# Shaping a nanobody against an Abi-like protein

The target is an Abi-like protein from Bacteroidales, possibly just one domain of it. The site combines helical surfaces, rich in aromatic and aliphatic side chains with a few charges, and neighbouring loops.

Target sequence: MTKTATTIDEQIDLLKERGLTIQDEHKAREILLDIGYYRLGFYLFPFEKSFPNLSNRTHDYFPGATFEDAVNLYYFDFDLRLLLLRYLTRIEIAFCTALVYNLSNKYNSNSGYSENS

Starting nanobody: DVQLQESGGGSVQAGGSLTLSCTASGLVFLIPMMGWYRQAPGKERELIATILSNGKTMYKDSVQGRFIITRDNTGDNTKSTVTLQMNRLKPEDTAVYYCNTFVAIPYAVTWGQGTRVTVSS

Modelled complex:
Amino acid sequence: MTKTATTIDEQIDLLKERGLTIQDEHKAREILLDIGYYRLGFYLFPFEKSFPNLSNRTHDYFPGATFEDAVNLYYFDFDLRLLLLRYLTRIEIAFCTALVYNLSNKYNSNSGYSENS
Amino acid sequence: DVQLQESGGGSVQAGGSLTLSCTASGLVFLIPMMGWYRQAPGKERELIATILSNGKTMYKDSVQGRFIITRDNTGDNTKSTVTLQMNRLKPEDTAVYYCNTFVAIPYAVTWGQGTRVTVSS
């Protein structure tokens, strides 16, 4: 492939040919470079007329669908993943903290005769 | 997981109105996209209206101006309701109507059981 610019140009042309509105092409190039066409494809598919039918996919987009809609869907997913990760991390820490506390108290009770405690 | 329950179908004379309702239950704030599809006898299921979590709506041309999709995004984290107000109904609108949801985590589409709409000429 001649560098990313030629591949990205082809990607943009293909999306337009399929009926997708791209409101800001300069920004779309940056997003395609950052996210990648294949990853963004997961978020473009819900806007196809044939969605969710994979066996007879027409690649025509629903009227009113824009590239920016797919990007917003991607960011919705990205933000959600970060939020879930933050909550899962806090739950793990709280669980591990409670486990250590209970284990330490059990150990102290069982060891009753700590030499220096 | 998300569970879907449709209601509001039935029979109506041409020119009449019906309101379909779809209640999603579960972690409904995770749903970025909900929609209504329909399937007429002998035809493929087709998307007729969709609503995004940011409130944007999109409609099939044949229902534009007659159908109105709305979504209750209010603070009950366990339920969300999408409504399809169908006005000036035509015999061509006769179909089984399906509510659906799309989520990216996990990447999945969920369908309701369907509700029949019959429009008599």
């Amino acid at each position: 492939m001649t560098k990313t610019a030629t591949t990205i140009d082809e990607q943009i042309d293909l999306l337009k040919e399929r009926g997708l509105t791209i409101q800001d092409e300069h920004k779309a190039r940056e997003i395609l470079l950052d996210i990648g066409y294949y990853r963004l494809g997961f978020y473009l598919f819900p806007f196809e007329k044939s969605f969710p039918n994979l066996s007879n996919r027409t690649h025509d987009y629903f009227p009113g669908a824009t590239f920016e809609d797919a990007v917003n869907l991607y960011y919705f997913d990205f933000d959600l993943r970060l939020l879930l990760l933050r909550y899962l991390t806090r739950i793990e820490i709280a669980f591990c903290t409670a486990l250590v506390y209970n284990l330490s108290n059990k150990y102290n009770s069982n060891s009753g005769y700590s030499e220096n405690s | 997981d998300v569970q879907l329950q449709e209601s509001g179908g039935g029979s109506v004379q041409a020119g009449g109105s019906l309101t379909l309702s779809c209640t999603a239950s579960g972690l409904v704030f995770l749903i970025p996209m909900m929609g209504w599809y329909r399937q007429a006898p002998g035809k493929e299921r087709e998307l007729i209206a969709t609503i995004l979590s940011n409130g944007k709506t999109m409609y099939k041309d044949s229902v534009q101006g007659r159908f109105i999709i709305t979504r209750d995004n209010t603070g009950d984290n366990t339920k969300s309701t999408v409504t399809l107000q169908m006005n000036r109904l035509k015999p061509e609108d006769t179909a089984v109507y399906y509510c659906n949801t799309f989520v990216a985590i996990p990447y999945a589409v969920t369908w309701g059981q369907g509700t029949r709409v019959t429009v008599s000429s």

Numbering runs sequentially along each chain, not by an antibody scheme; CDR1, CDR2 and CDR3 are the nanobody's binding loops. Every structure and verdict on binding here is computed rather than measured. Each candidate is compared with the working design, the best so far. Swapped residues belong to the binder, and the residues they touch belong to the target.

## Candidate 1

Q: Ile31 in CDR1 grazes Phe76, and Asn54 in CDR2 grazes Asn72. What do Ile31Met and Asn54Asp do?

A: They are predicted to destabilize the complex. No reliable pose emerges, and such light original contacts do not explain why.

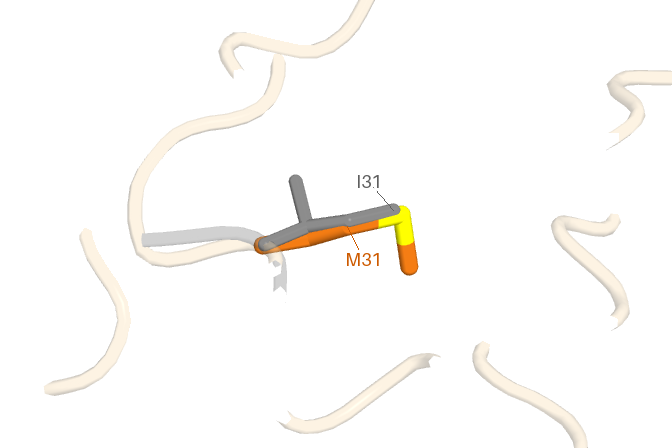
Ile31Met, with no target residue near enough to draw; close-ups show old side chains gray, new ones orange and target residues blue. Throughout, dashed lines are the polar contacts of just the one model drawn; some don't hold up in repeat predictions, and the text doesn't count them.

## Candidate 2

Q: Leu30 (CDR1) rests on Leu80, while in CDR2 Leu52 meets Phe47 and Tyr59 brushes Phe62. How do Leu30Tyr, Leu52Val and Tyr59Asp fare?

A: The predicted effect is negative, and the binding position is uncertain. Shortening Leu52 or bringing a charge near Phe62 might disturb hydrophobic packing.

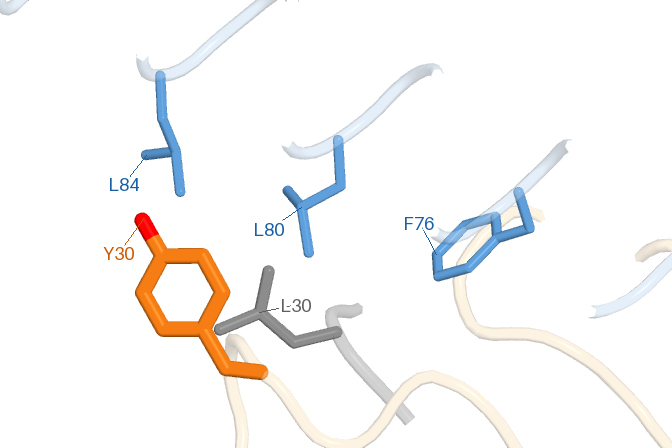
Leu30Tyr beside target Phe76, Leu80 and Leu84.

## Candidate 3

Q: Tyr107 in CDR3 lies against Phe42 and hydrogen-bonds to its backbone; Tyr59 skims Phe62. What follows from Tyr59Gln and Tyr107Val?

A: The pair is predicted to destabilize the complex. Val107 meets Phe45 instead, and Gln59 has no lasting contact. The nanobody shifts, gaining contacts around Asp69 and Asn72 but losing hydrogen bonds to the Phe42, Phe51 and Gly64 backbones, a likely cost.

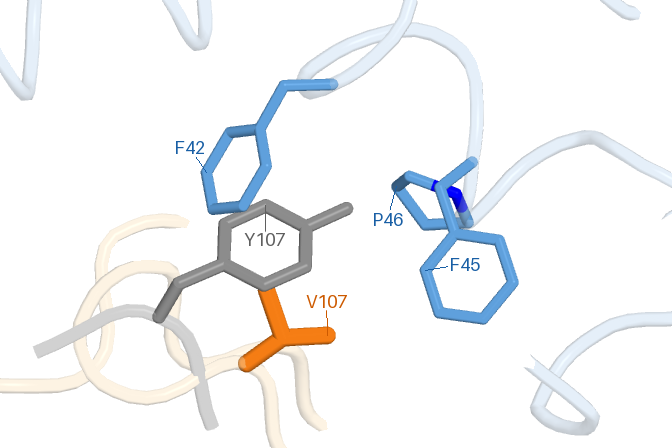
Tyr107Val with target Phe42, Phe45 and Pro46.

## Candidate 4

Q: In CDR3, Ala104 touches Tyr43 and Asp77, and Val109 touches Phe51 and Pro52. What if Ala104His and Val109Leu accompany Tyr59Met, near Phe62?

A: Predicted stability is about unchanged. His104 hydrogen-bonds to the Phe42 backbone and contacts Tyr43 and Pro46, Leu109 keeps both partners, and Met59 disengages. Losses elsewhere, including binder Tyr37's bond to Phe51, may cancel the gains. The working design stays.

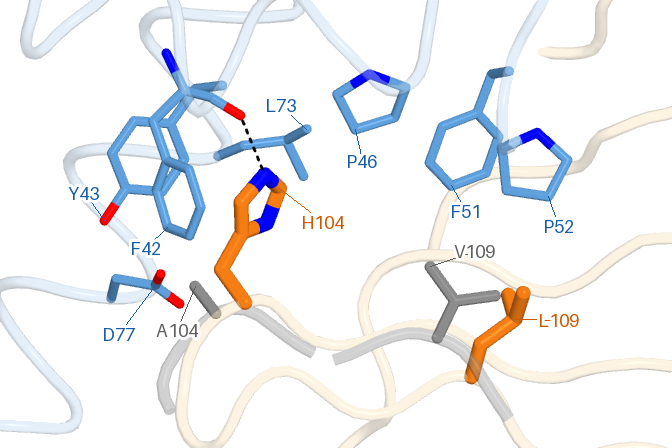
Ala104His and Val109Leu among target Phe42, Tyr43, Pro46, Phe51 and Pro52.

## Candidate 5

Q: Leu52 leans on Phe47, and Tyr107 on Phe42. What comes of Leu52Ile and Tyr107Ile?

A: The predicted effect is neutral, so neither is kept. Ile52 moves to Asn72 and Ile107 only grazes Phe42. Binder Asn54 also settles against Asn72, perhaps offsetting the lost contacts.

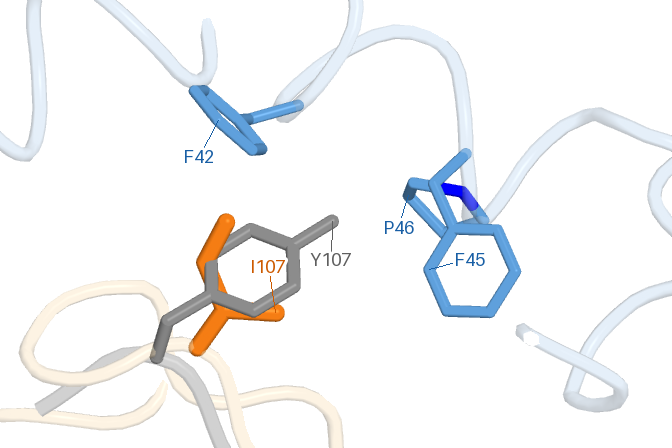
Tyr107Ile near target Phe42, Phe45 and Pro46.

## Candidate 6

Q: Phe29 in CDR1 lightly touches Phe76 and Leu80, as Tyr59 does Phe62. What happens with Phe29Asn and Tyr59Arg?

A: These swaps are predicted to destabilize the complex, leaving no dependable pose. Both rings may support the nanobody's own loops more than their sparse target contacts suggest.

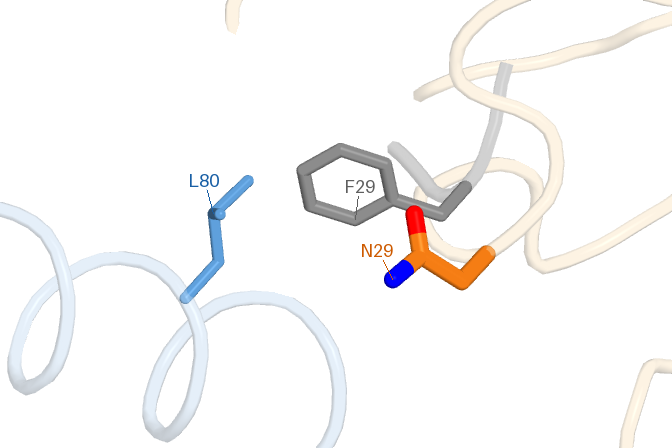
Phe29Asn next to target Leu80.

## Candidate 7

Q: Met58 in CDR2 nestles against Phe47, Phe62 and Ala65, and Leu30 against Leu80. How do Leu30Phe and Met58Asp change things?

A: The predicted effect is negative, with no trustworthy pose. Aspartate is a plausible culprit, since burying a charge among aromatic rings is costly, though Phe30 may contribute.

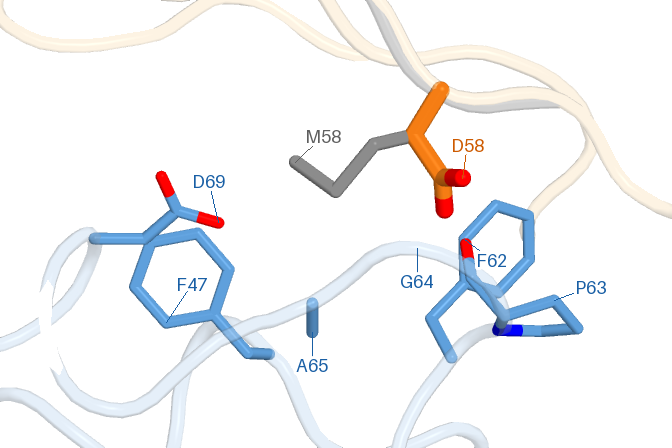
Met58Asp, overlaid on the earlier pose, with target Phe47, Phe62 and Ala65.

## Candidate 8

Q: Phe29 borders Phe76 and Leu80, and Tyr59 borders Phe62. What does Phe29Asn do alongside Tyr59Ile?

A: This combination is predicted to destabilize the complex, and its placement is unresolved. Keeping position 59 hydrophobic does not rescue a design carrying Asn29, though neither swap is tested alone.

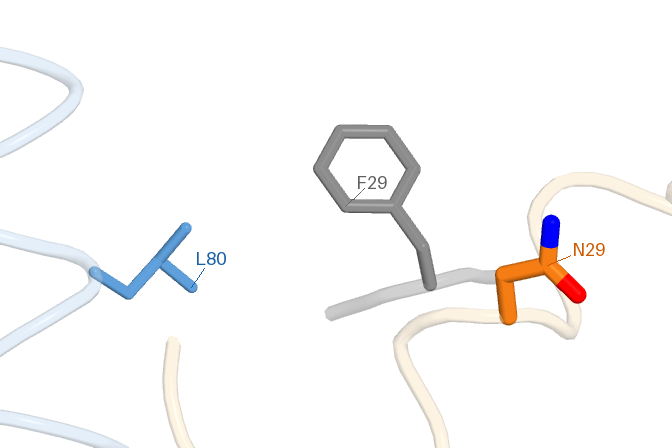
Phe29Asn beside target Leu80.

## Candidate 9

Q: Ile31 just reaches Phe76, and Tyr59 just reaches Phe62. What about Ile31Arg with Tyr59Trp?

A: The predicted effect is negative. No convincing pose forms, and the contacts offer no clear cause.

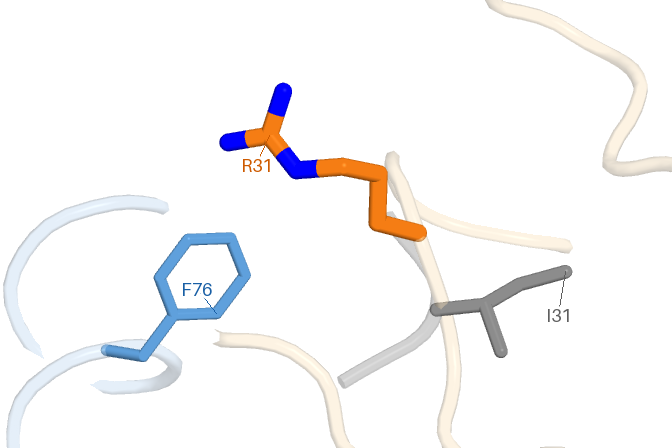
Ile31Arg near target Phe76.

## Candidate 10

Q: Lys56 in CDR2 forms a salt bridge with Asp69 and a hydrogen bond to the Gly64 backbone; Asn54 brushes Asn72. What do Asn54Asp and Lys56Leu bring?

A: They are predicted to destabilize the complex severely, and no reliable pose remains. Leucine can make neither of lysine's polar links, and Asp54 adds negative charge near an acidic target residue, probably compounding the loss.

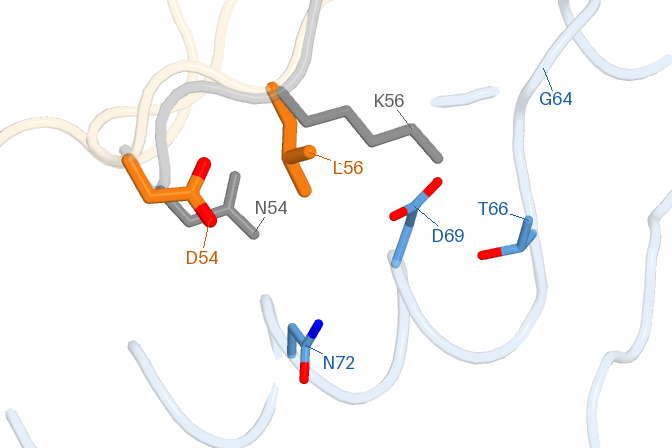
Lys56Leu and Asn54Asp, overlaid on the earlier pose, with target Gly64, Thr66, Asp69 and Asn72.

## Candidate 11

Q: In CDR3, Ala104 contacts Tyr43 and Asp77; Ile105 contacts Asp77, Leu80 and Arg81; and Tyr107 contacts Phe42. What is the effect of Ala104Val, Ile105Val and Tyr107Trp?

A: The trio is predicted to stabilize the complex and enters the working design. Val104 touches Leu73 and Asp77, while Val105 retains Leu80 and Arg81. Trp107 gives up the backbone hydrogen bond but spreads across Phe42, Phe45 and Pro46. Broader hydrophobic coverage probably helps, though no single swap can take the credit.

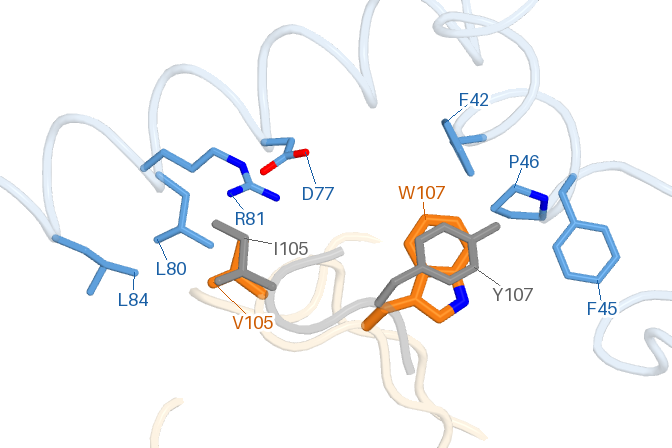
Tyr107Trp and Ile105Val with target Phe42, Phe45, Pro46, Leu80 and Arg81.

## Candidate 12

Q: Pro32 (CDR1) sits on Leu73 and Phe76. In CDR2, Leu52 now meets Phe47 and Asp69, and Ser53 grazes Phe76. How do Pro32Val, Leu52Val and Ser53Thr perform?

A: The predicted effect is negative. Val32 keeps both partners, but Val52 scarcely reaches Phe47, Thr53 lacks steady contact, and binder Met58 leaves Gly64 and Ala65. Looser CDR2 packing is the likely cost.

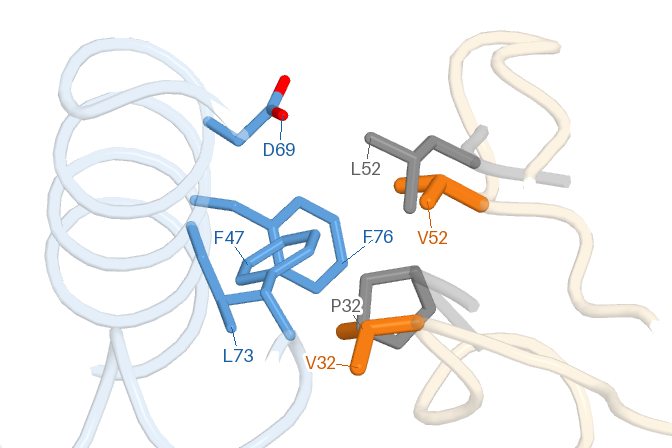
Pro32Val and Leu52Val with target Phe47, Asp69, Leu73 and Phe76.

## Candidate 13

Q: Met58 touches Phe47, Phe62, Gly64 and Ala65, while Trp107 covers Phe42, Phe45 and Pro46. What results from Met58Val and Trp107Leu?

A: They are predicted to destabilize the complex greatly, with no credible pose. Both replacements are hydrophobic but smaller, suggesting that reach and surface area matter at one or both positions.

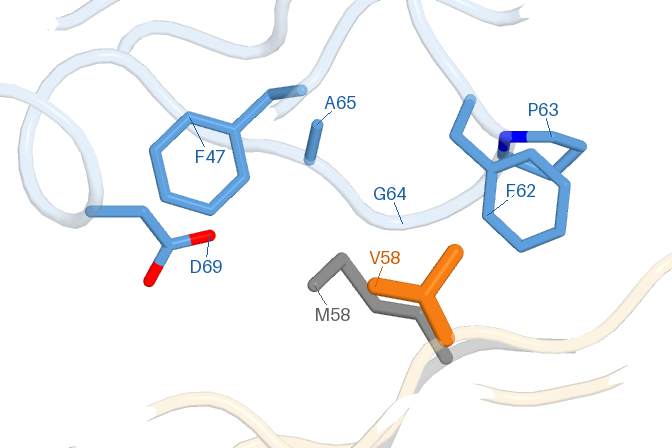
Met58Val, overlaid on the earlier pose, with target Phe47, Phe62, Gly64 and Ala65.

## Candidate 14

Q: Pro32 contacts Leu73 and Phe76, whereas Ala108 in CDR3 has no steady partner. What do Pro32Ala and Ala108Lys do?

A: The predicted effect is positive, and both join the working design. Ala32 keeps only Phe76, and Lys108 makes no lasting contact. The contacts do not explain the gain; altered loop flexibility or charge might.

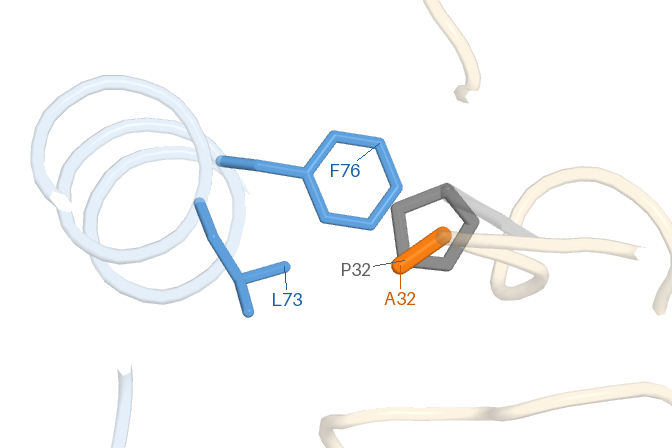
Pro32Ala against target Leu73 and Phe76.

## Candidate 15

Q: Leu52 rests against Phe47 and Asp69, and Tyr59 skims Phe62 and Pro63. What follows Leu52Arg and Tyr59Asn?

A: The pair is predicted to destabilize the complex sharply. Arg52 hydrogen-bonds to Asn72, Asn59 disengages, and the nanobody shifts. Its framework gains contacts with Phe62 and Lys49, but CDR1 loses its hold on Leu80 and Pro46, apparently a poor trade.

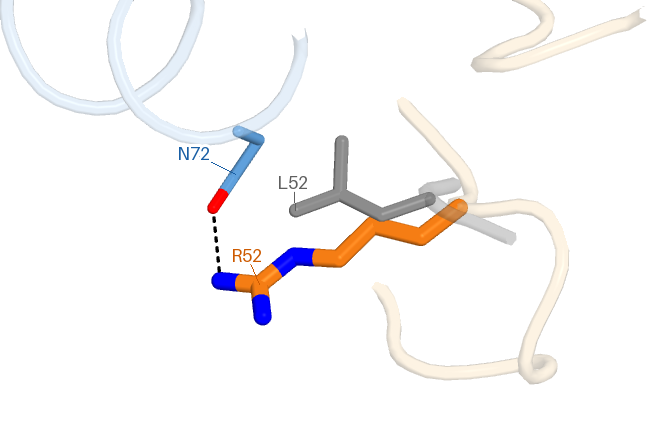
Leu52Arg with target Asn72, the old binder overlaid on the new pose.

## Candidate 16

Q: Ala32 touches Phe76, and Tyr59 lies lightly on Phe62 and Pro63. How does Ala32Leu with Tyr59Asn fare?

A: The predicted effect is strongly negative. Leu32 adds Leu73, Asn59 still grazes Phe62, and binder Val105 loses Arg81. These modest changes hardly explain the drop, but Asn59, shared with the previous candidate, is a suspect.

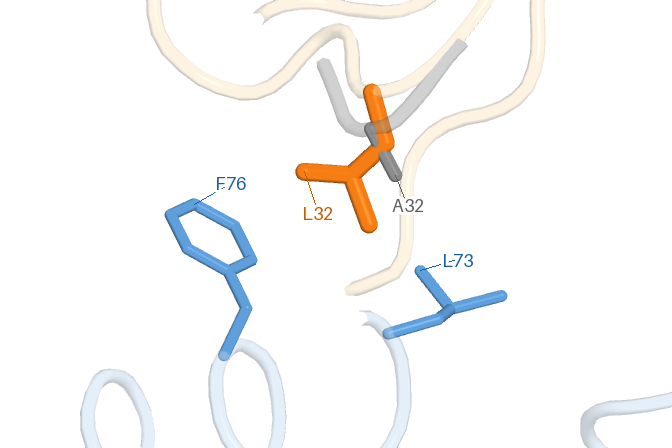
Ala32Leu beside target Leu73 and Phe76.

## Candidate 17

Q: Leu30 lies against Leu80, and Ser53 now against Phe76. What happens with Leu30Arg and Ser53Lys?

A: They are predicted to stabilize the complex, and both are kept. Arg30 only brushes Phe76 and Leu80, while Lys53 rests on Phe76. No new salt bridge appears, so the cause is unclear; added positive charge may suit a site containing Asp69 and Asp77.

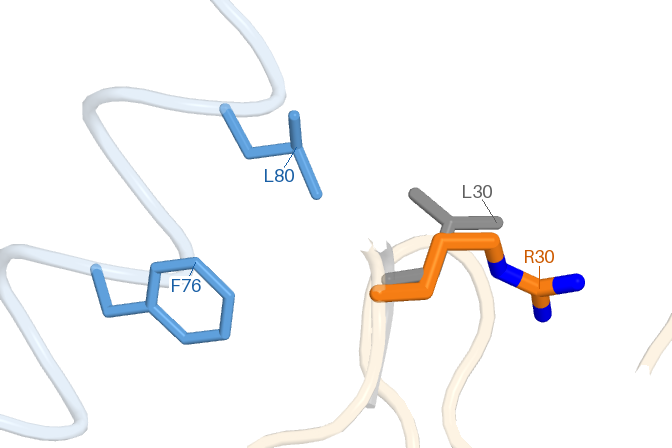
Leu30Arg near target Phe76 and Leu80.

## What this target wants

Candidate 17 is the best overall, with a confidently modelled interface and far better predicted binding than the start. It carries Leu30Arg, Pro32Ala, Ser53Lys, Ala104Val, Ile105Val, Tyr107Trp and Ala108Lys.

Final sequence: DVQLQESGGGSVQAGGSLTLSCTASGLVFRIAMMGWYRQAPGKERELIATILKNGKTMYKDSVQGRFIITRDNTGDNTKSTVTLQMNRLKPEDTAVYYCNTFVVVPWKVTWGQGTRVTVSS

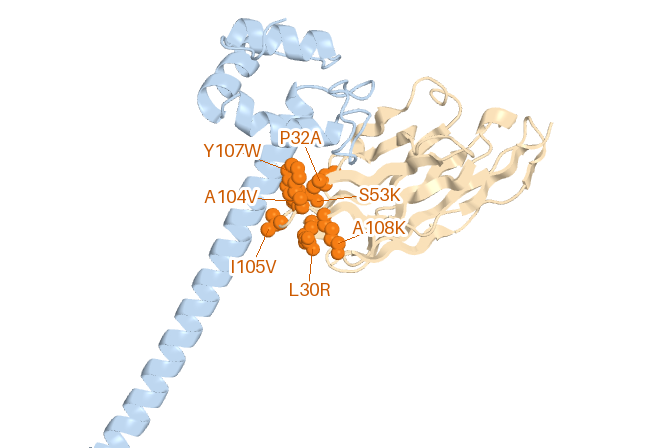
The final complex, target pale blue and binder pale orange, with side chains that differ from the start as orange spheres.

The predictions favor broad hydrophobic coverage with a few polar anchors. In CDR3, that means a large aromatic at 107, where tryptophan finally covers target Phe42, Tyr43 and Pro46 and hydrogen-bonds to Asp77. Compact valines at 104 and 105 line the helix from Phe76 to Leu84. Binder Phe102 and Val109 cover target Phe51, whose backbone hydrogen-bonds to framework Tyr37.

Around target Phe47, the predictions favor long nonpolar side chains at binder Met33, Leu52 and Met58, with Lys56 pairing with target Asp69. The best design also has a small residue at 32 and positive charges at 30, 53 and 108.

Changes to avoid include shortening or charging positions 52 and 58, removing Lys56 and introducing Asp54. Binder Phe29, Ile31 and Tyr59 also seem best left alone, since no candidate replacing them improves the prediction. Because swaps always come in groups, these preferences are inferences rather than isolated effects.